Scientist: The target is a bacterial thioredoxin-like fold domain-containing protein: MSAGVEILIIESVEPCEQCLRAREVARLVAEKYDGVTVRVISVLDEEADRFGVVMTPTVVVNGVIISVRRAPDPERLERLVRQRLGGVGQ

The starting antibody Fv, numbered sequentially along each chain, is: VH: QVQLVQSGAEVKKPGSSVKVSCKASGGTFIEYIISWVRQAPGQGLEWMGGILPIAEYVNYAQKFQGRVTITADESTSTAYMELSSLRSEDTAVYYCARGFQGPYPGTLAYWGRGTLVTVSS VL: DIQMTQSPSTLSASVGDRVTITCRASEGIYNNLAWYQQKPGKAPKLLIYKADTLESGVPSRFSGSRSGTEFTLTISSLQPDDFATYYCQQSYNGYSTFGGGTKVEIK

This is the structural model for those sequences.
Amino acid sequence: MSAGVEILIIESVEPCEQCLRAREVARLVAEKYDGVTVRVISVLDEEADRFGVVMTPTVVVNGVIISVRRAPDPERLERLVRQRLGGVGQ
Amino acid sequence: QVQLVQSGAEVKKPGSSVKVSCKASGGTFIEYIISWVRQAPGQGLEWMGGILPIAEYVNYAQKFQGRVTITADESTSTAYMELSSLRSEDTAVYYCARGFQGPYPGTLAYWGRGTLVTVSS
Amino acid sequence: DIQMTQSPSTLSASVGDRVTITCRASEGIYNNLAWYQQKPGKAPKLLIYKADTLESGVPSRFSGSRSGTEFTLTISSLQPDDFATYYCQQSYNGYSTFGGGTKVEIK
């Protein structure tokens, strides 16, 4: 079993433009690398409560908030994901 | 070991500005919220604002909106709080504090020792 | 801003007493509530987060609970080290607010 990276997107009940953009950015990064999953939840989900945010989209990578109120920069998200996948041997 | 080292005490005149620094160690600096909390003599705790550098995200308490600026410098792992248009009522100990990585990120698990700012004519 | 109403402001108690401190949020904050202890001249110390989870190293006589927007800190049997001021803190929606504090004094 390999360690994985989860990209969690917390979005509004009716996904906003930036929420849809966040999904697309995450999908593109997840297609490039094995072991990356994307999960989308609503700001109303109990799981979202523990981050204490109502601003959407909020993007979380392996528990770390990396973007709020807007889609993350694609290059930045990719770097963060690679870092977490490739933490071995760095 | 998490450490938050704050700049030293300052004496300021009314109408001037103060900028307090908070150098953080332990963990990856940009992934934590650094918050600023003040406490006037004999008074309670008052949240001023916080910054999450990785997300380029800064929030301020409504009371301080327009007078406070919170910034972070990743290269030195240092957060700053600048308060302008100082009044005698701004005399307080100013704390920086660091949250958790991940869930409940606004919880203040680690605190600096505080920086006394005295505003006197 | 979400207001946190903390009561009582001052509480006199003896060693061994059960002490209860209450905070009420003006809006729903879910479990985004923490409790801090502060002694004179010192920075606050985290006791409880997530409404009911003890921070590492905090004695088990401290506990937290939530009922709706009302949150309670309980000290089951007060010890000499527990005479201090206690604050609640909400950190929901990217902002934070402290309660007014409760000073626990020797009766």
């Amino acid at each position: 079993m390999s360690a994985g990276v989860e990209i969690l997107i917390i979005e509004s009940v009716e996904p906003c433009e930036q929420c849809l953009r966040a999904r697309e950015v995450a999908r593109l990064v997840a297609e490039k690398y094995d072991g990356v999953t994307v999960r989308v939840i609503s700001v109303l989900d109990e799981e979202a409560d523990r981050f204490g945010v109502v601003m959407t989209p909020t993007v979380v990578v392996n528990g770390v908030i990396i973007s709020v109120r807007r889609a993350p920069d694609p290059e930045r998200l990719e770097r963060l994901v690679r870092q977490r996948l490739g933490g071995v041997g760095q | 070991q998490v450490q938050l080292v704050q700049s030293g005490a300052e004496v300021k005149k009314p109408g001037s500005s103060v900028k307090v620094s908070c150098k953080a160690s332990g963990g990856t600096f940009i992934e934590y919220i650094i918050s600023w909390v003040r406490q006037a003599p004999g008074q309670g705790l008052e949240w001023m604002g916080g910054i999450l550098p990785i997300a380029e995200y800064v929030n301020y308490a409504q009371k301080f909106q327009g007078r406070v600026t919170i910034t972070a410098d990743e290269s030195t792992s240092t957060a700053y709080m600048e308060l302008s248009s100082l009044r005698s009522e701004d005399t307080a100990v100013y704390y920086c504090a660091r949250g958790f990585q991940g869930p409940y990120p606004g919880t203040l698990a680690y605190w600096g020792r505080g920086t006394l700012v005295t505003v006197s004519s | 801003d979400i207001q946190m109403t903390q009561s009582p402001s001052t509480l006199s108690a003896s060693v061994g007493d059960r002490v209860t401190i209450t905070c009420r949020a003006s809006e729903g904050i879910y479990n985004n509530l923490a409790w801090y202890q502060q002694k004179p001249g010192k920075a606050p110390k985290l006791l409880i987060y997530k409404a009911d989870t003890l921070e590492s190293g905090v004695p088990s006589r401290f506990s937290g609970s939530r009922s709706g927007t009302e949150f309670t800190l309980t000290i089951s049997s007060l010890q000499p080290d527990d005479f201090a001021t206690y604050y609640c803190q909400q950190s929901y929606n990217g902002y934070s607010t402290f309660g007014g504090g409760t000073k626990v004094e020797i009766k």

Colleague: All structures and binding outcomes here are computed rather than measured.

Scientist: Heavy Q101 rests against target V64, and heavy G102 makes a backbone-to-backbone hydrogen bond with target G63. I claim heavy Q101->R/G102->S is a better predicted binder than the starting design. Agree?

Colleague: Disagree; it is predicted to bind worse. Both positions keep their partners, but heavy Y104 and P105 stop packing on target R50 and F51, and light N32 loses its bond to target D49. Heavy A55 gains target I66, apparently too little to offset an unsettled CDR-H3.

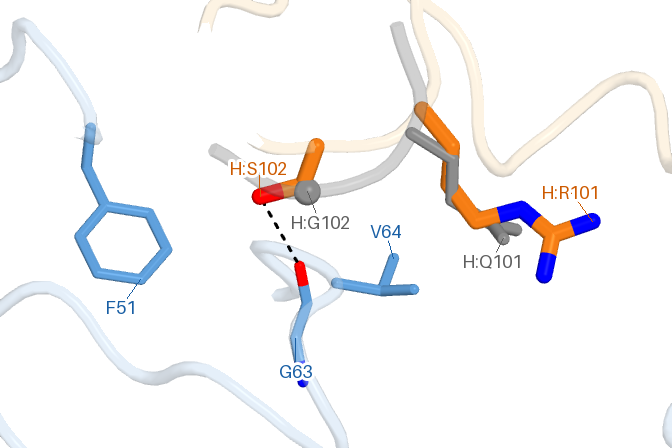
Heavy Q101->R/G102->S near target F51, G63 and V64, with old side chains gray, new ones orange and target residues blue. Each close-up shows one of several predicted models, with close polar atoms joined by dashes; a bond that most other predictions lack is treated as absent in the text.

Scientist: Heavy Y104 packs on target R50, and their backbones hydrogen-bond. With heavy Y104->K, would predicted binding suffer?

Colleague: Yes, severely, and no reliable pose emerges. Lysine probably loses the ring's packing while bringing positive charge beside an arginine.

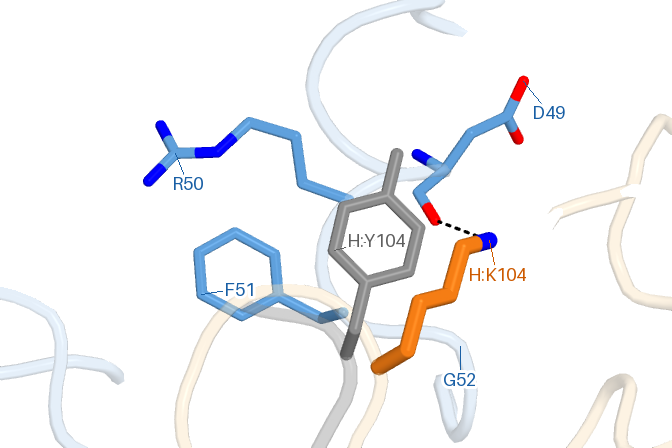
Heavy Y104->K near target D49, R50, F51 and G52.

Scientist: Light Y92 lies against target G52 and V54. True or false: light Y92->W would outperform the running best in predicted binding.

Colleague: False, they would tie, so tyrosine stays. Tryptophan keeps both contacts and reaches target D49, suggesting that either ring serves.

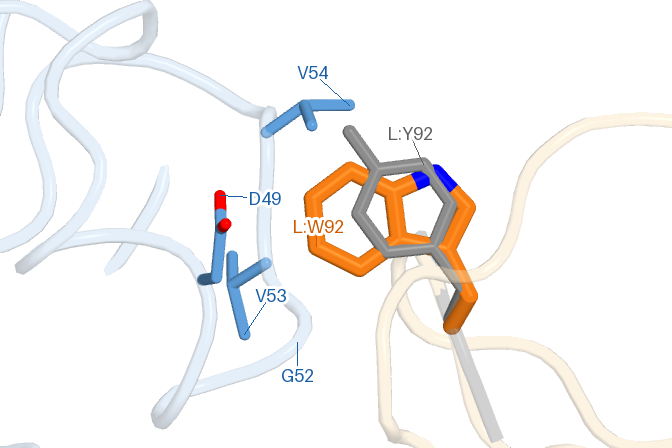
Light Y92->W near target D49, G52, V53 and V54.

Scientist: Light N93 touches target V54 and bonds backbone to backbone with target G52. After light N93->Y, is modelled binding more or less avid?

Colleague: Apparently neither. Both contacts persist, plausibly because the hydrogen bond needs no particular side chain. Asparagine stays.

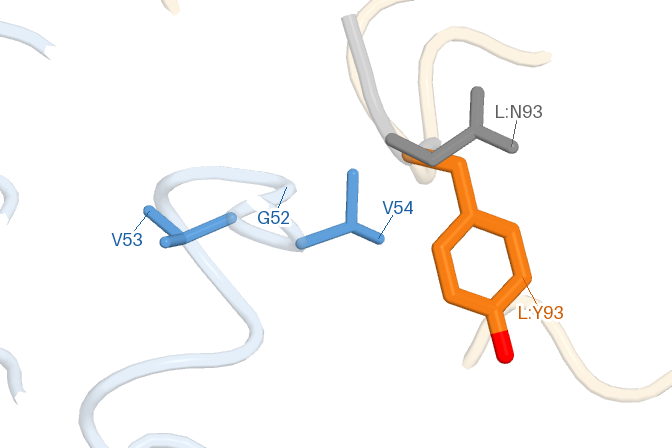
Light N93->Y near target G52, V53 and V54.

Scientist: Heavy I54 packs on target I66 and L80, and its backbone bonds to target R76. Heavy N59 only grazes target M55. How should heavy I54->D/N59->L rank in predicted binding?

Colleague: Far below the running best, without a dependable pose. Burying aspartate against a hydrophobic patch is the likely cost, though the edits aren't separated.

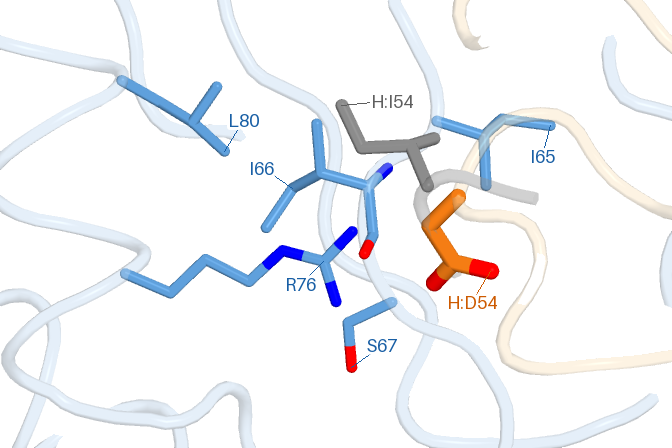
Heavy I54->D, laid onto the earlier design's pose, near target I65, I66, S67, R76 and L80.

Scientist: Light Y30 leans on target D49. Does light Y30->S retain less predicted affinity?

Colleague: No, it holds more and becomes the running best. Serine still touches target D49 and adds a hydrogen bond, although light Y92 eases off target G52. A short hydroxyl side chain seems well placed for this carboxylate.

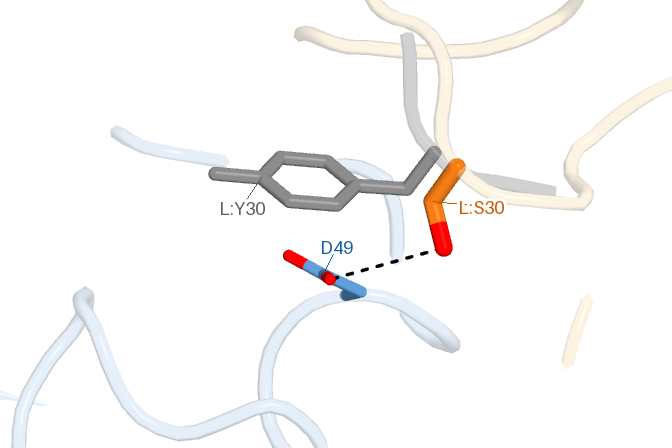
Light Y30->S beside target D49.

Scientist: Now heavy G102 brushes target G63, light S30 bonds to target D49, and light Y92 skims target D49, G52 and V54. I claim heavy G102->H with light S30->R/Y92->F is a better predicted binder.

Colleague: Disagree; it is predicted to bind worse. Histidine bonds to the backbone of target G63, arginine to that of target V43, L44 and D45, and phenylalanine packs on target V54. But light positions 30 and 32 both lose their bonds to target D49, which may matter more.

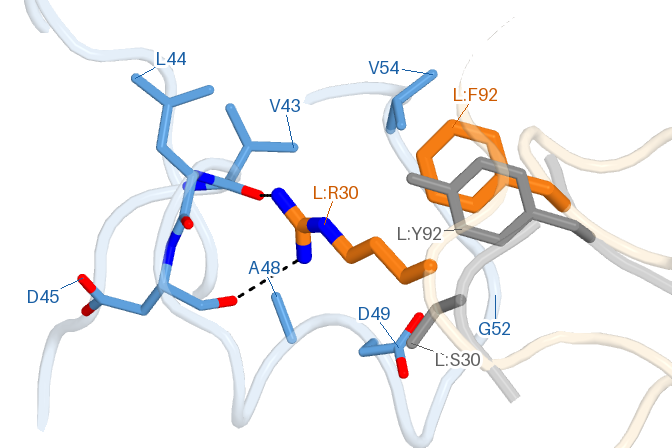
Light S30->R/Y92->F near target V43, L44, D45, A48, D49, G52 and V54.

Scientist: Heavy P103 sits against target R50, while heavy Y32 and light Y95 make no lasting contact. Would heavy Y32->H/P103->E with light Y95->T hurt predicted binding?

Colleague: No, it would improve, and all three edits carry forward. Glutamate packs on target R50 and F51 and forms a salt bridge with R50, while heavy E56 loses its bridge to target R70. The new charge pairing is a plausible cause, but the other edits, still out of contact, could contribute.

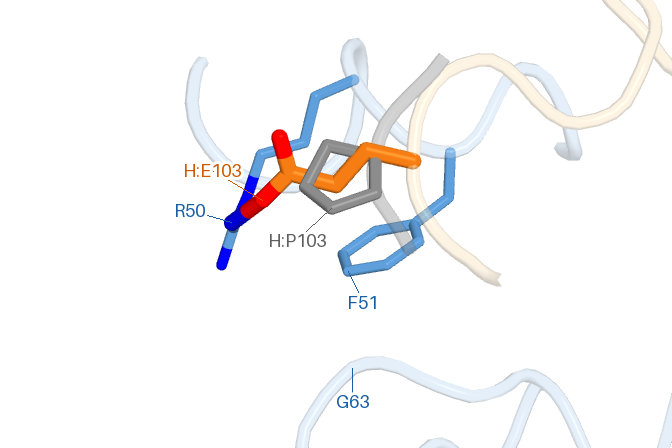
Heavy P103->E near target R50, F51 and G63.

Scientist: Heavy E103 holds that bridge, heavy I30 has no stable contact, and light S91 grazes target G52. True or false: heavy I30->E/E103->F with light S91->T would outperform the running best.

Colleague: False, it is predicted to underperform. Phenylalanine touches target R50 but loses the bridge and target F51; the other positions' contacts are unchanged. That supports an acid here without isolating it.

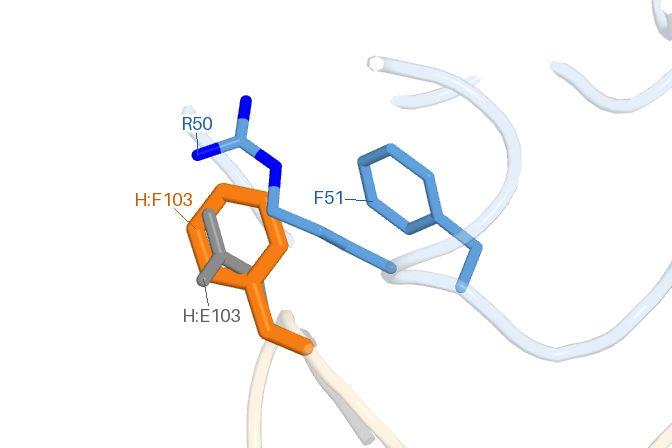
Heavy E103->F near target R50 and F51.

Scientist: Heavy G102 lightly touches target F51, G63, V64 and I65. After heavy G102->S alone, is modelled binding more or less avid?

Colleague: It looks unchanged, so glycine stays. Serine settles against target G63 and seems tolerated. This hints that Q101->R hurt the first variant, though the background differs.

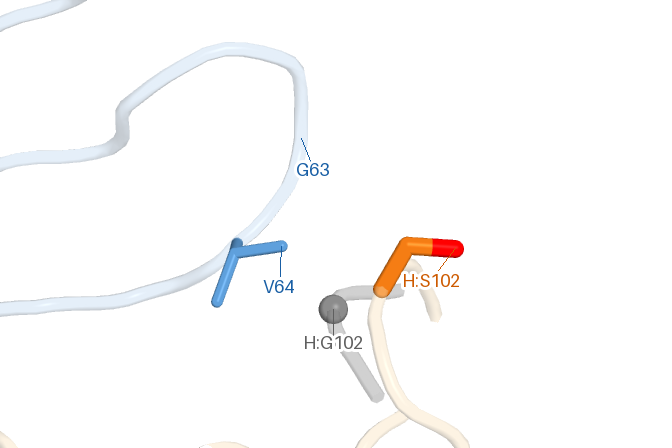
Heavy G102->S near target G63 and V64.

Scientist: From that same glycine, how should heavy G102->K rank in predicted binding?

Colleague: Above the running best, which it replaces. Lysine packs on target G63 and V64 and hydrogen-bonds to the backbone of target N62, while heavy E103 lets go of target F51. Its length probably reaches partners that serine cannot.

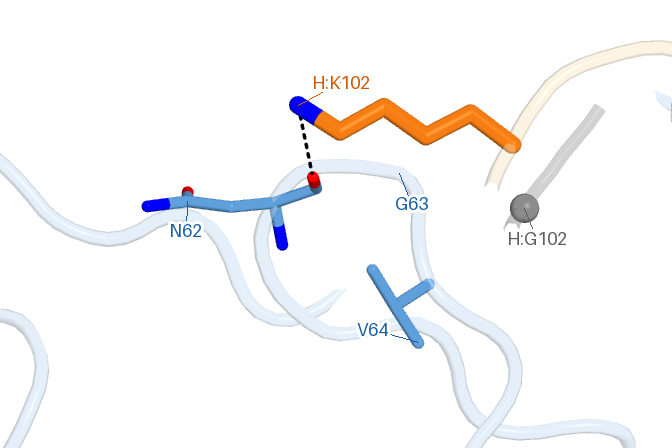
Heavy G102->K near target N62, G63 and V64.

Scientist: Heavy K102 has those contacts, and heavy P105 rests on target F51. Does heavy K102->R/P105->S retain less predicted affinity?

Colleague: Yes, less. Arginine keeps target N62 and G63 but loses V64, and serine only skims target F51 and I65. Weaker hydrophobic packing or losing proline's stiffness could be responsible.

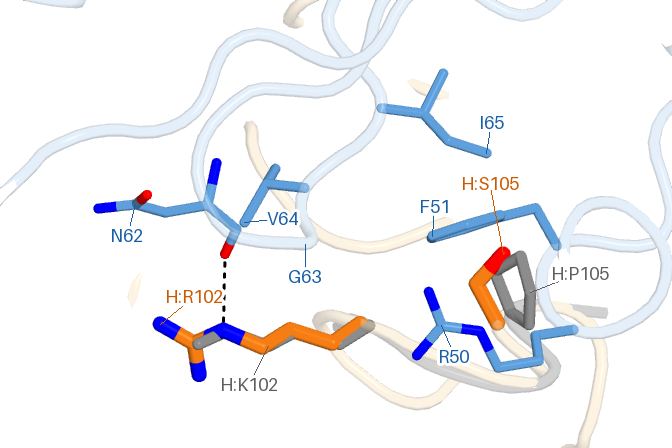
Heavy K102->R/P105->S near target R50, F51, N62, G63, V64 and I65.

Scientist: Light Y92 currently packs on target V54. I claim light Y92->N is a better predicted binder.

Colleague: Disagree; it is predicted to bind far worse. Asparagine scarcely reaches target G52 and V54. Heavy K102 also loses target N62 and V64, and heavy E103 its salt bridge. Since tryptophan was tolerated, a large ring here may steady the wider interface.

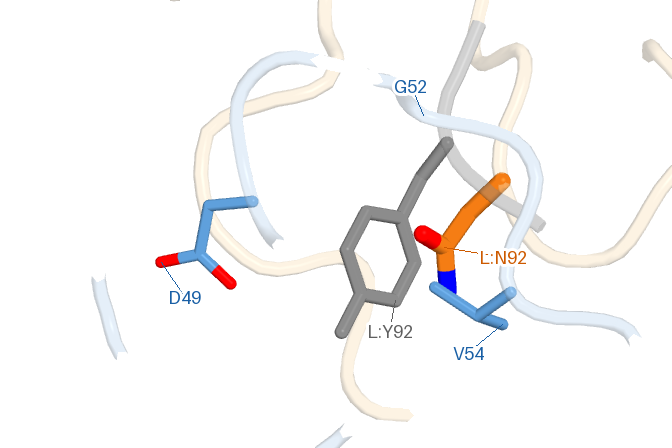
Light Y92->N near target D49, G52 and V54.

Scientist: Heavy V58 has no regular target contact. With heavy V58->T, would predicted binding suffer?

Colleague: No, it would hold steady. Threonine is similarly shaped and also makes no lasting contact. Valine stays.

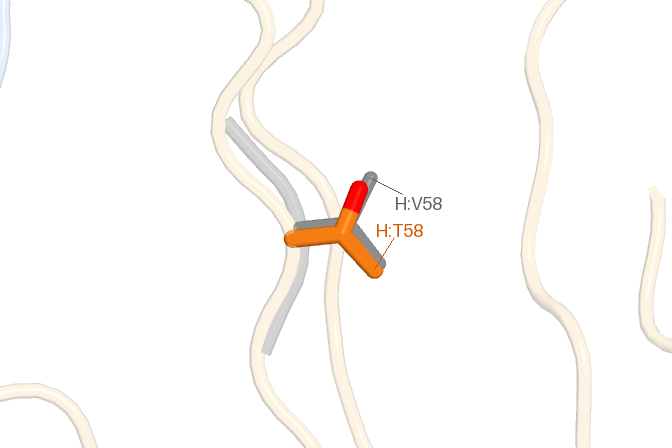
Heavy V58->T, with no target residue close enough to draw.

Scientist: Heavy A55 sits against target S67, and heavy Y104 still holds target R50. True or false: heavy A55->L/Y104->V would outperform the running best.

Colleague: False, it is predicted to fall far short, with no trustworthy pose. Leucine may crowd target S67, but removing the heavy Y104 ring could suffice, as the lysine variant suggests.

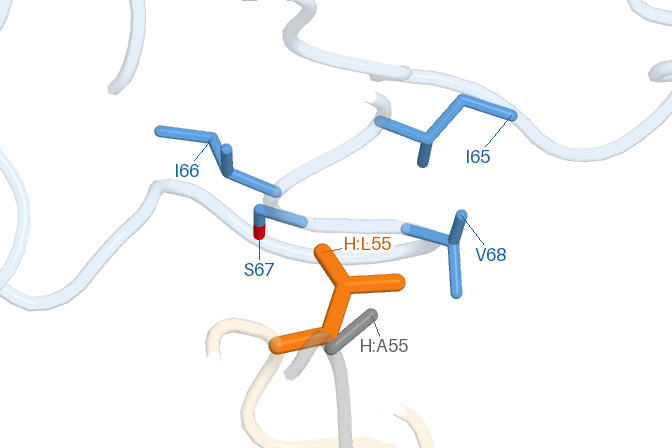
Heavy A55->L near target I65, I66, S67 and V68.

Scientist: Neither heavy I34 nor light I29 steadily touches the target. After heavy I34->F with light I29->V, is modelled binding more or less avid?

Colleague: More avid, it seems, and both edits carry forward. Neither new residue gains a stable contact, so the contacts don't explain it. They might adjust the packing beneath the loops.

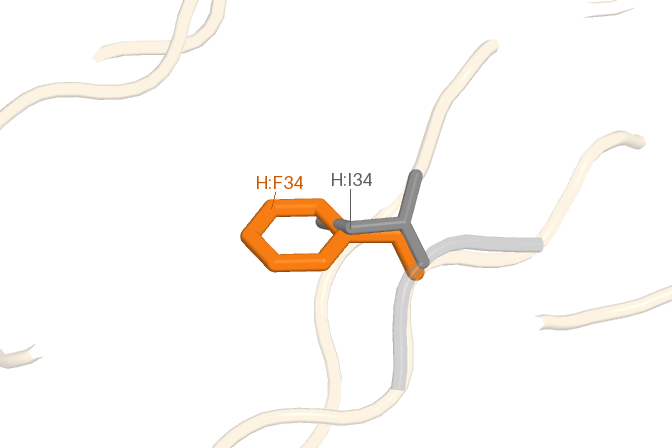
Heavy I34->F, with no target residue close enough to draw.

Scientist: Heavy Y57 packs on target V68. How should heavy Y57->V rank in predicted binding?

Colleague: Below the running best. Valine still touches target V68, and light N93 regains its backbone bond to target G52. Presumably the broad ring covers this surface better than a small aliphatic group.

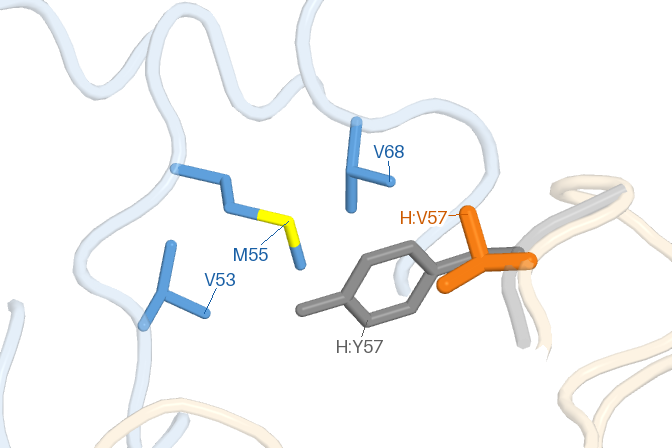
Heavy Y57->V near target V53, M55 and V68.

Scientist: Heavy Y57 still meets target V68, light Y92 touches target D49 and V54, and light N93 touches target V54. Does heavy Y57->L with light Y92->F/N93->Q retain less predicted affinity?

Colleague: Yes, less. Leucine keeps target V68, and glutamine keeps target V54 and adds a backbone bond to target G52, but phenylalanine holds only target D49. Either tyrosine's loss might explain it.

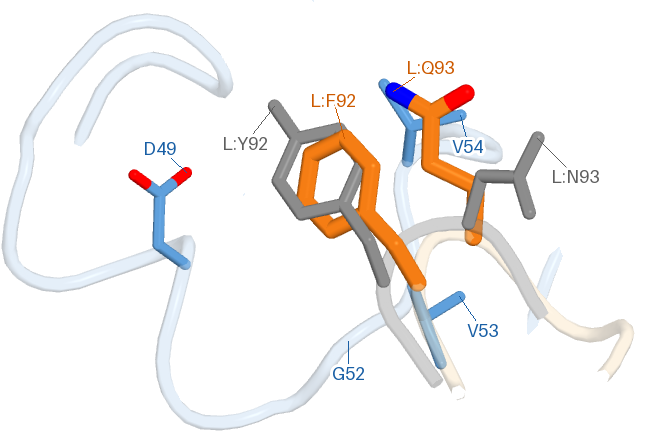
Light Y92->F/N93->Q near target D49, G52, V53 and V54.

Scientist: Which design comes out best overall?

Colleague: The one with heavy Y32->H/I34->F/G102->K/P103->E and light I29->V/Y30->S/Y95->T. It has a confidently modelled interface and is predicted to bind far better than the start: VH: QVQLVQSGAEVKKPGSSVKVSCKASGGTFIEHIFSWVRQAPGQGLEWMGGILPIAEYVNYAQKFQGRVTITADESTSTAYMELSSLRSEDTAVYYCARGFQKEYPGTLAYWGRGTLVTVSS VL: DIQMTQSPSTLSASVGDRVTITCRASEGVSNNLAWYQQKPGKAPKLLIYKADTLESGVPSRFSGSRSGTEFTLTISSLQPDDFATYYCQQSYNGTSTFGGGTKVEIK

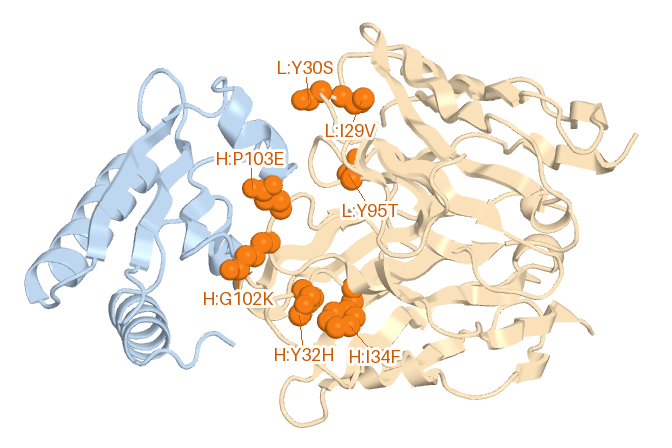
The final complex, with the target pale blue, the binder pale orange and side chains that differ from the start as orange spheres.

Scientist: So what does this target want from a binder?

Colleague: Around target D49 to V54, the predictions favor a small hydrogen-bonding serine at light 30, glutamate at heavy 103 to pair with target R50, and aromatic rings at heavy 104 and light 92. Heavy P105 packs on target F51, while light N32 and G94 bond to the target's backbone.

Along target N62 to V68, they favor lysine's reach at heavy 102, hydrophobic isoleucine at heavy 54 and tyrosine at heavy 57. Heavy L52, A55 and Q101 complete the packing, and heavy E31 bridges to target R84.

They disfavor giving up the rings at heavy 57, heavy 104 and light 92. On evidence from combined edits, they also caution against charge at heavy 54, bulk at heavy 55, and losing the heavy E103 salt bridge or heavy P105.